User: The target is an HTH MerR-type domain-containing protein from Lactobacillaceae, possibly just one domain of it: MTTYKIGEVTKITHLSADTIRFYEKKDLCKIKRDSNGQRIFDENDLEWLYFIQQLKAVKMELNQIKEYGKLKRVGTKTLPQRIDFLYQHQAKLIAQQKNLAEIIKKMEEKIKKTKKKMT

The starting design is an 80-residue minibinder: SEKSREEMLKFVQKILIKVLKGELTEKELKKLIYKAFKEFGPSNAPHLIFQLSGVVKDFYGISYAEAYRIVKKRYKEYKQ

This is the structural model for those sequences.
């Protein structure tokens, strides 16, 4: 299996070394070390970093990503649980969208009232 | 550039969504991957290969490692 050093992984993933170290510190990933103490990544580690990036792109928190990842590693039999997890996250995003829409409405009314002072 | 990378990520995400919905044939997927190589490969090759490997993985139901090797090989062949 092909192995990579952290410098190669930053180029492949476009993650900073600090971000990768942070993920390790938060127990999102466990990275092997060589005899010199340097991090060694394999293609399974690259998959894990890809997966983390996909879930972050949909605004999942790190603890949610960790739990989703545990289910994904079990295999296809957890697909129903993973689908439900995604639906719950979507519902959270929809609720946040509704709150933002209300905030925008309040802003519009404040702008309208402020503009009337100019006339 | 960061703007080029953002465009690449949006393009690849659009492909991934179609794959997850079952909306692409193999021929259509290969065509979109080739387009991504042309558009984004010169400035983003390692990251593009990394991202497309997730798409290929989900399309064929193979391991990420196998998909990664496939996409790397295809990009190498494209450049020749």
């Amino acid at each position: 299996m092909t192995t990579y050093k952290i410098g190669e992984v930053t180029k492949i993933t476009h993650l900073s070394a600090d971000t990768i170290r942070f993920y390790e510190k938060k127990d999102l990933c466990k990275i092997k070390r060589d005899s010199n103490g340097q991090r060694i990544f394999d293609e399974n580690d690259l998959e894990w970093l890809y997966f983390i990036q996909q879930l972050k792109a949909v605004k999942m928190e790190l603890n949610q990503i960790k739990e989703y990842g545990k289910l994904k590693r079990v295999g296809t039999k957890t697909l129903p649980q993973r689908i439900d997890f995604l639906y719950q996250h979507q519902a959270k995003l929809i609720a946040q969208q509704k709150n933002l829409a209300e905030i925008i409405k309040k802003m519009e009314e404040k702008i309208k009232k402020t503009k009337k002072k100019m006339t | 550039s960061e703007k080029s990378r953002e465009e690449m990520l949006k393009f690849v995400q659009k492909i991934l969504i179609k794959v997850l919905k079952g909306e692409l044939t193999e021929k259509e997927l290969k065509k979109l991957i080739y387009k991504a190589f042309k558009e984004f490969g010169p400035s983003n090759a390692p990251h593009l290969i990394f991202q497309l490997s997730g798409v290929v993985k989900d399309f064929y139901g193979i391991s990420y490692a196998e998909a990664y090797r496939i996409v790397k090989k295809r990009y190498k062949e494209y450049k020749q």

Where do they meet?

Reply: All structures and binding effects discussed here come from computation, not experiment. The site is mostly helical, with the target's Ile12, Thr13, Leu46, Leu49 and Tyr50 forming a largely nonpolar patch. Binder Phe50, on helix 2, lies against it, joined by Tyr64 and Tyr68 from helix 3. Around the edge, binder Arg5 on helix 1 hydrogen-bonds to the target's loop residue His14, and binder Arg69 forms a salt bridge with target Glu43.

User: With that design as the incumbent, what do the mutations L16N and K72Y do?

Reply: They are predicted to impair binding severely. Binder Leu16, on helix 1, only grazes target Tyr50 and Gln54, and binder Lys72, on helix 3, grazes target Tyr4. The variant has no reliable docking position, which such faint contacts do not explain. Polar asparagine might unsettle the binder's own helix packing.

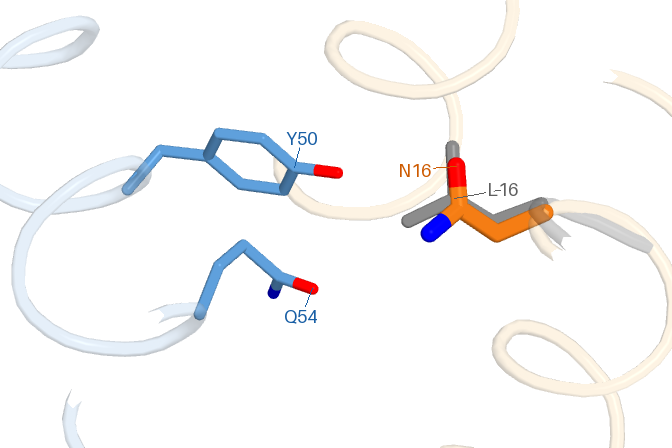
L16N overlaid on the incumbent's pose near target Tyr50 and Gln54, with the old side chain gray, the new one orange and target residues blue. The close-ups each come from a single predicted structure, whose polar contacts are dashed; a bond that most other predictions lack is treated as absent in the text.

User: What about P46E with F50Y, both on helix 2?

Reply: Predicted affinity is much lower. Binder Glu46 leans on target Lys11, which proline only brushed. The new tyrosine hydrogen-bonds to target Gln53 and the backbone of Leu46 and Tyr50, but loses Leu49, while binder Tyr64 loses target Leu46. The added bonds may not repay the cost of burying a hydroxyl.

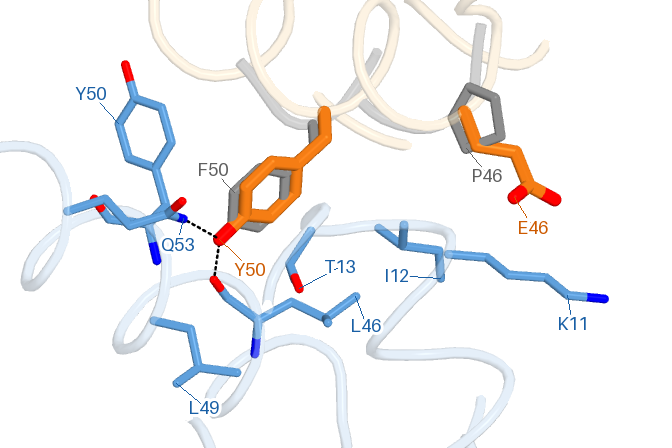
F50Y and P46E with target Lys11, Ile12, Leu46, Leu49, Tyr50 and Gln53.

User: And P46A with F50M?

Reply: This pair is predicted to impair binding sharply, and no convincing complex emerges. Methionine is hydrophobic but flexible, so it may not replace the flat ring spanning target Ile12, Leu46 and Tyr50. Losing the binder's proline could also matter.

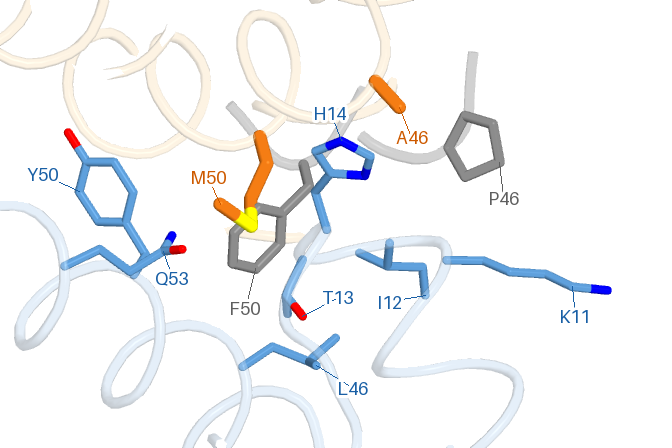
F50M and P46A with target Lys11, Ile12, Leu46 and Tyr50.

User: How does G54M with Y64R fare?

Reply: Predicted affinity falls steeply, with no dependable placement. Binder Tyr64 rests against target Leu46, Glu47 and Tyr50, and arginine trades that ring for a charged chain. Binder Gly54, on helix 2, just reaches target Tyr50, where methionine may be too bulky.

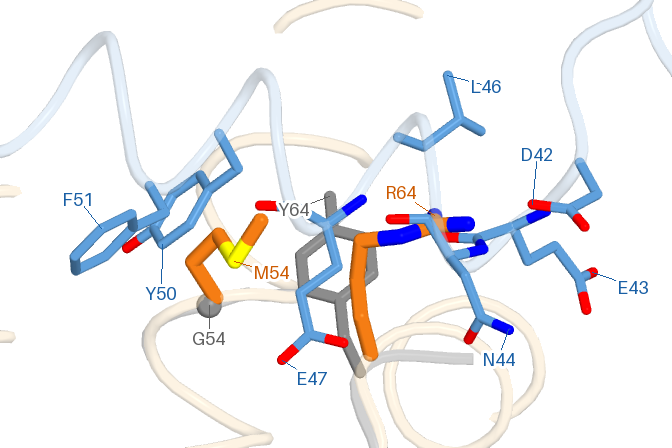
Y64R and G54M overlaid on the incumbent's pose near target Leu46, Glu47 and Tyr50.

User: Suppose G54M comes with Y64N instead?

Reply: Again the variant is predicted to impair binding greatly, and its position is uncertain. Asparagine probably covers target Leu46 and Tyr50 poorly. Both variants share the methionine, though, so binder position 64 cannot be singled out.

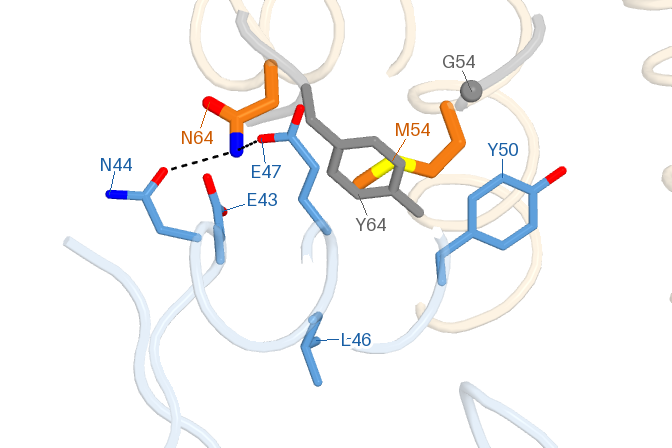
Y64N and G54M with target Leu46, Glu47 and Tyr50.

User: What happens with G54A and R69K?

Reply: Predicted affinity is far lower, and the binder finds no settled position. Even a methyl group may crowd the spot beside target Tyr50. Alternatively, lysine may not reproduce the salt bridge from binder Arg69 to target Glu43.

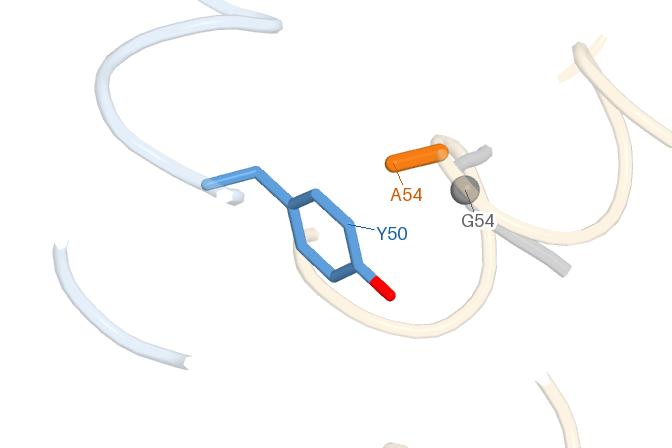
G54A beside target Tyr50.

User: And R5Q with A65D?

Reply: Together they are predicted to impair binding badly, leaving no trustworthy pose. Glutamine shortens the side chain that reaches target His14. Binder Ala65, on helix 3, sits against target Glu43, so aspartate there would plausibly be repelled.

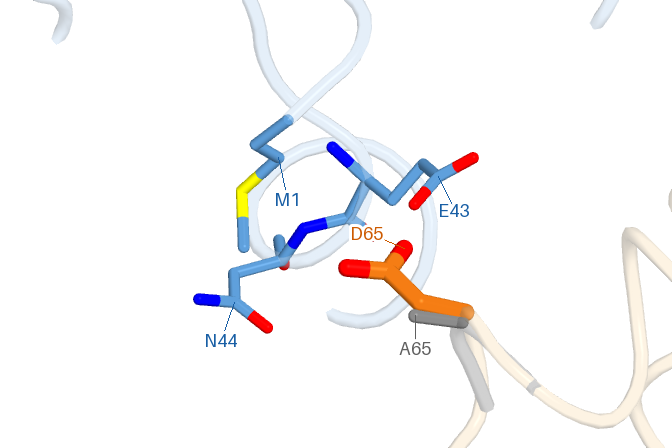
A65D overlaid on the incumbent's pose near target Glu43 and Asn44.

User: What does P46R with F50H give?

Reply: It gives a much lower predicted affinity and no credible docking. Histidine keeps a ring at binder position 50, but a smaller, more polar one that likely suits the nonpolar patch less well. Arginine also brings positive charge toward target Lys11.

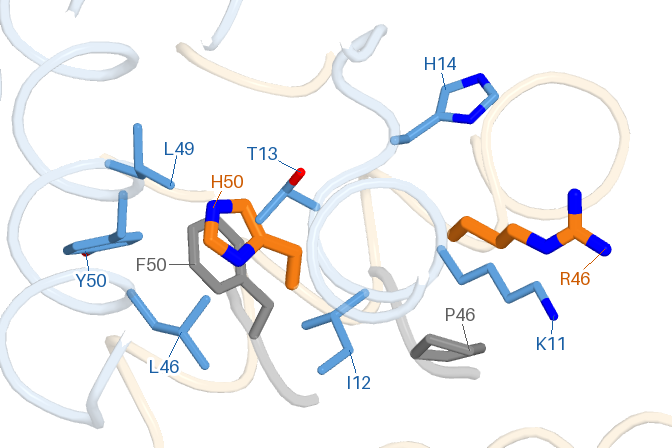
F50H and P46R with target Lys11, Ile12, Leu46, Leu49 and Tyr50.

User: How about N44L with Y64F?

Reply: This variant is predicted to improve binding and becomes the incumbent. Binder Phe64 keeps the tyrosine's contacts with target Leu46, Glu47 and Tyr50, so the hydroxyl appears dispensable. Binder Pro46 now settles against target Lys11, and binder Tyr68 against Ile12. Position 44, on helix 2, has no lasting target contact before or after, but an indirect contribution from leucine remains possible.

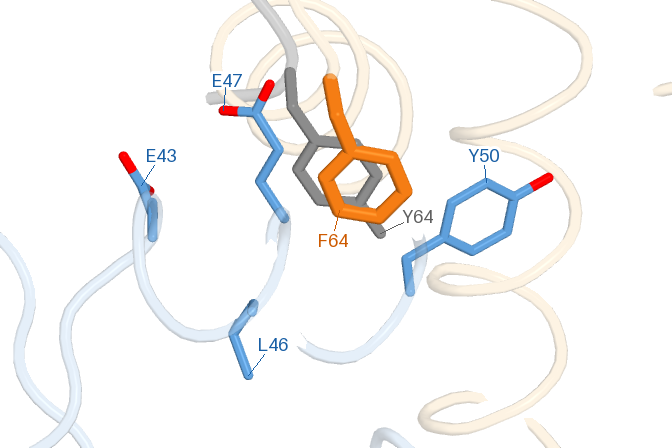
Y64F with target Glu43, Leu46, Glu47 and Tyr50.

User: On that background, what do R5K and A65S do?

Reply: Predicted affinity drops a long way. Binder Lys5 retains arginine's hydrogen bond and packing with target His14. Binder Ser65 only skims target Glu43 and Asn44, whereas alanine fits against Glu43. That loosening may contribute, but the contacts hardly explain so large a loss.

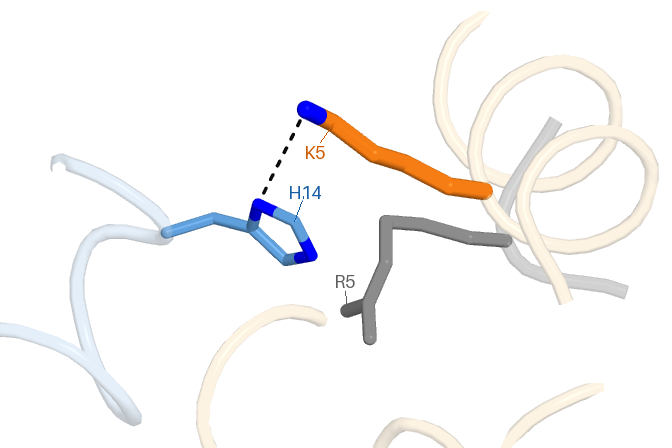
R5K beside target His14.

User: And P46Q with F50Y?

Reply: They are predicted to impair binding. Binder Gln46 holds target Lys11 but gives up proline's contact with Ile12. The tyrosine preserves phenylalanine's packing and adds hydrogen bonds to the backbone of target Leu46 and Tyr50. Once more, extra bonds here bring no net gain, although the proline is again replaced alongside.

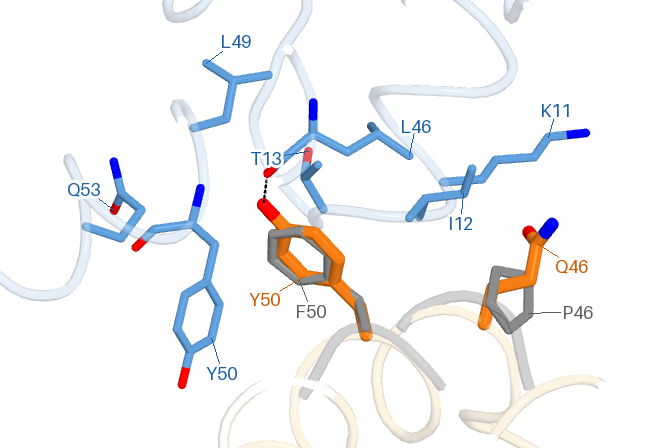
F50Y and P46Q with target Lys11, Ile12, Leu46 and Tyr50.

User: What comes of F64V with A65H?

Reply: Predicted affinity is far lower, with no well-defined complex. Valine is nonpolar but probably too short to cover target Leu46, Glu47 and Tyr50 as the ring does. Histidine may also overfill alanine's place against target Glu43.

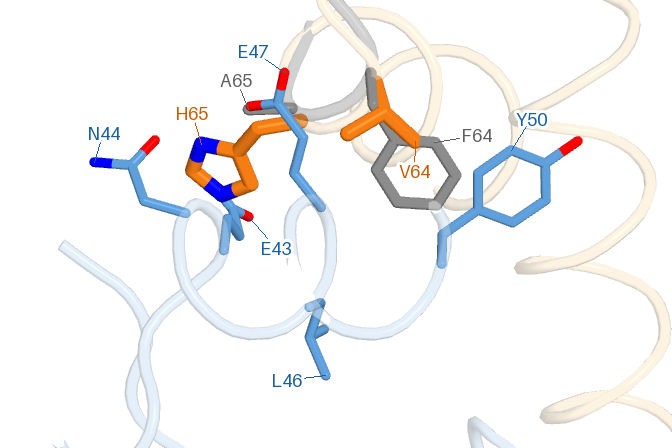
F64V and A65H overlaid on the incumbent's pose near target Glu43, Leu46, Glu47 and Tyr50.

User: How does R5Y with S43E compare?

Reply: Predicted affinity is higher, making this the incumbent. Binder Tyr5 lies against target His14 without arginine's hydrogen bond, and binder Glu2 now supplies one. Binder His47 gains packing and a backbone hydrogen bond with target Lys11, while binder Pro46 eases away from that residue. Binder position 43, on helix 2, makes no persistent target contact either way. The rearrangement around His14 may explain the gain, but neither mutation is isolated.

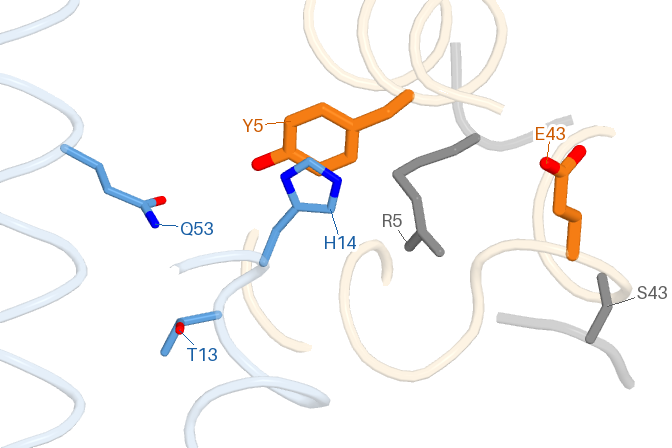
R5Y and S43E with target Thr13, His14 and Gln53.

User: What about F50R with K57N?

Reply: That combination is predicted to impair binding heavily, and the binder cannot be placed reliably. Arginine would put a charge into the patch around target Ile12 and Leu46. Binder Lys57, on helix 2, only brushes target Glu47, so the lost ring seems the likelier cause.

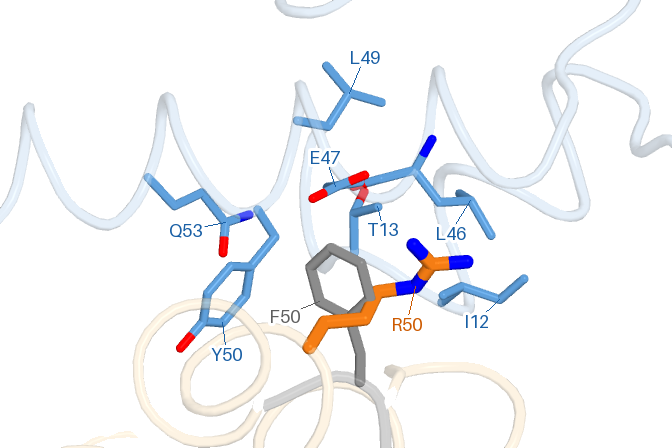
F50R overlaid on the incumbent's pose near target Ile12, Leu46, Leu49 and Tyr50.

User: And L16M with F64N?

Reply: Predicted affinity is much lower, again without a dependable pose. Methionine is a mild change at binder position 16, which scarcely meets the target. Asparagine removes the ring from target Leu46 and Tyr50, this time with binder Gly54 intact, which strengthens the case for an aromatic at position 64.

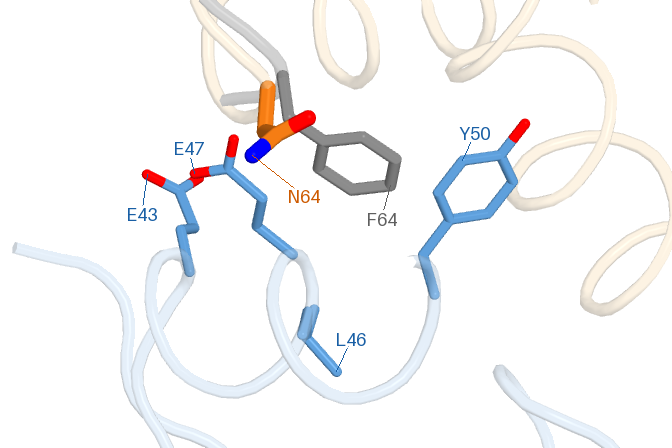
F64N overlaid on the incumbent's pose near target Leu46, Glu47 and Tyr50.

User: What do H47Q and Y68R do?

Reply: They are predicted to improve binding, and the incumbent takes on both. Binder Gln47, on helix 2, keeps the packing and backbone hydrogen bond with target Lys11, though it loses His14. Binder Arg68 gives up tyrosine's contact with target Ile12 but still lies along Leu46. It also hydrogen-bonds to target Tyr4 and rests against Glu43, taking over the salt bridge from binder Arg69. A long chain with a charged tip plausibly suits this border between nonpolar and acidic surface.

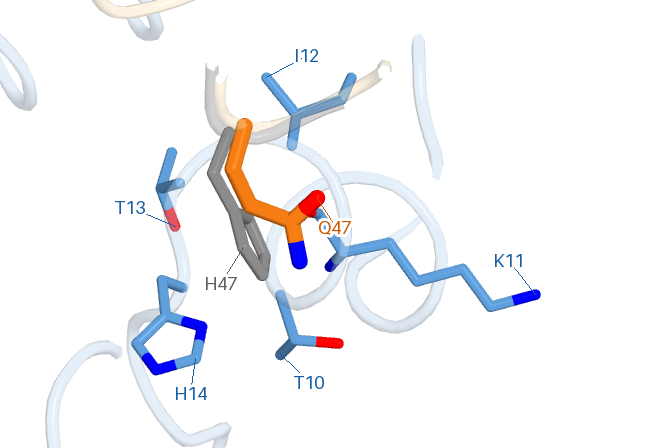
H47Q with target Lys11, Ile12, Thr13 and His14.

User: How about E2Q with R68K?

Reply: Predicted affinity is lower. Binder Gln2, on helix 1, still hydrogen-bonds to target His14. Binder Lys68 keeps the bond to target Tyr4 and the salt bridge with Glu43, but loses the packing against Glu43 and Leu46. Arginine may therefore offer shape as well as charge, though neutralizing Glu2 could also cost something.

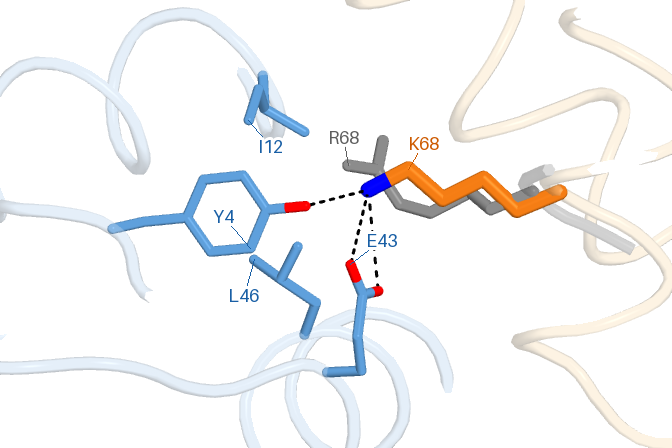
R68K with target Tyr4, Ile12, Glu43 and Leu46.

User: And P46Y with R68V?

Reply: This variant is predicted to impair binding greatly. Binder Val68 has no stable target contact, forfeiting Tyr4, Glu43 and Leu46. The pose moves, with binder Tyr46 against target Lys11 and Ile12, binder Gln51 against target Tyr50, and binder Lys57 in a salt bridge with target Glu47. These gains apparently do not compensate.

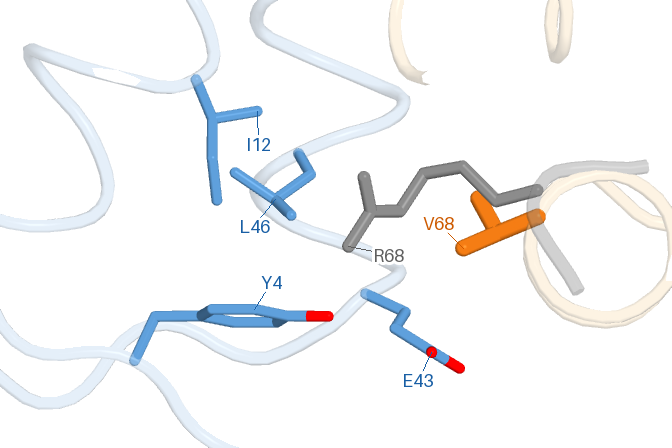
R68V with target Tyr4, Ile12, Glu43 and Leu46.

User: Which design comes out best overall?

Reply: The incumbent carrying R5Y, S43E, N44L, H47Q, Y64F and Y68R has a much higher predicted affinity than the start, and its interface is modelled with confidence. Its sequence is: SEKSYEEMLKFVQKILIKVLKGELTEKELKKLIYKAFKEFGPELAPQLIFQLSGVVKDFYGISFAEARRIVKKRYKEYKQ

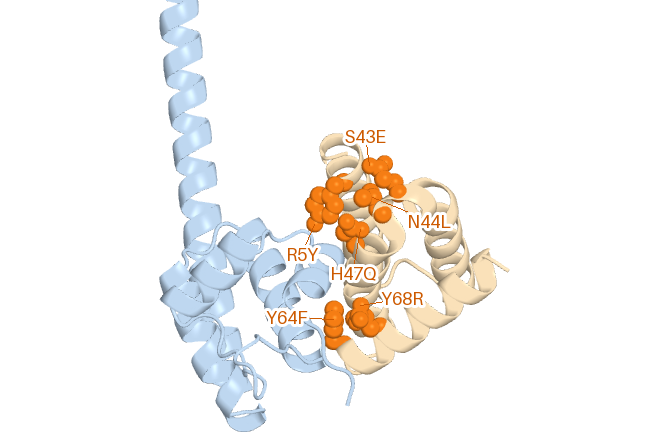
The final complex, with the target pale blue, the binder pale orange and side chains that differ from the start as orange spheres.

User: So what does this target want from a binder?

Reply: The predictions favor phenylalanines at binder positions 50 and 64, the first covering target Ile12, Thr13, Leu46 and Tyr50, the second Leu46, Glu47 and Tyr50. At the rim, they favor a long cationic side chain, binder Arg68, reaching target Tyr4, Glu43 and Leu46, with small Ala65 beside Glu43. On the other flank, binder Tyr5 and Glu2 give target His14 a ring and a hydrogen-bond partner, while binder Gln47 bonds to the backbone of target Lys11. Binder Gln51 adds a hydrogen bond to target Gln53.

They disfavor polar, charged or non-aromatic replacements for the two phenylalanines, larger residues at binder positions 54 and 65, a short side chain at 68, and replacing Pro46. Every variant carries two mutations, so these preferences are inferred from pairs. Across them, new hydrogen bonds or salt bridges tend not to raise predicted affinity when existing packing is lost without replacement.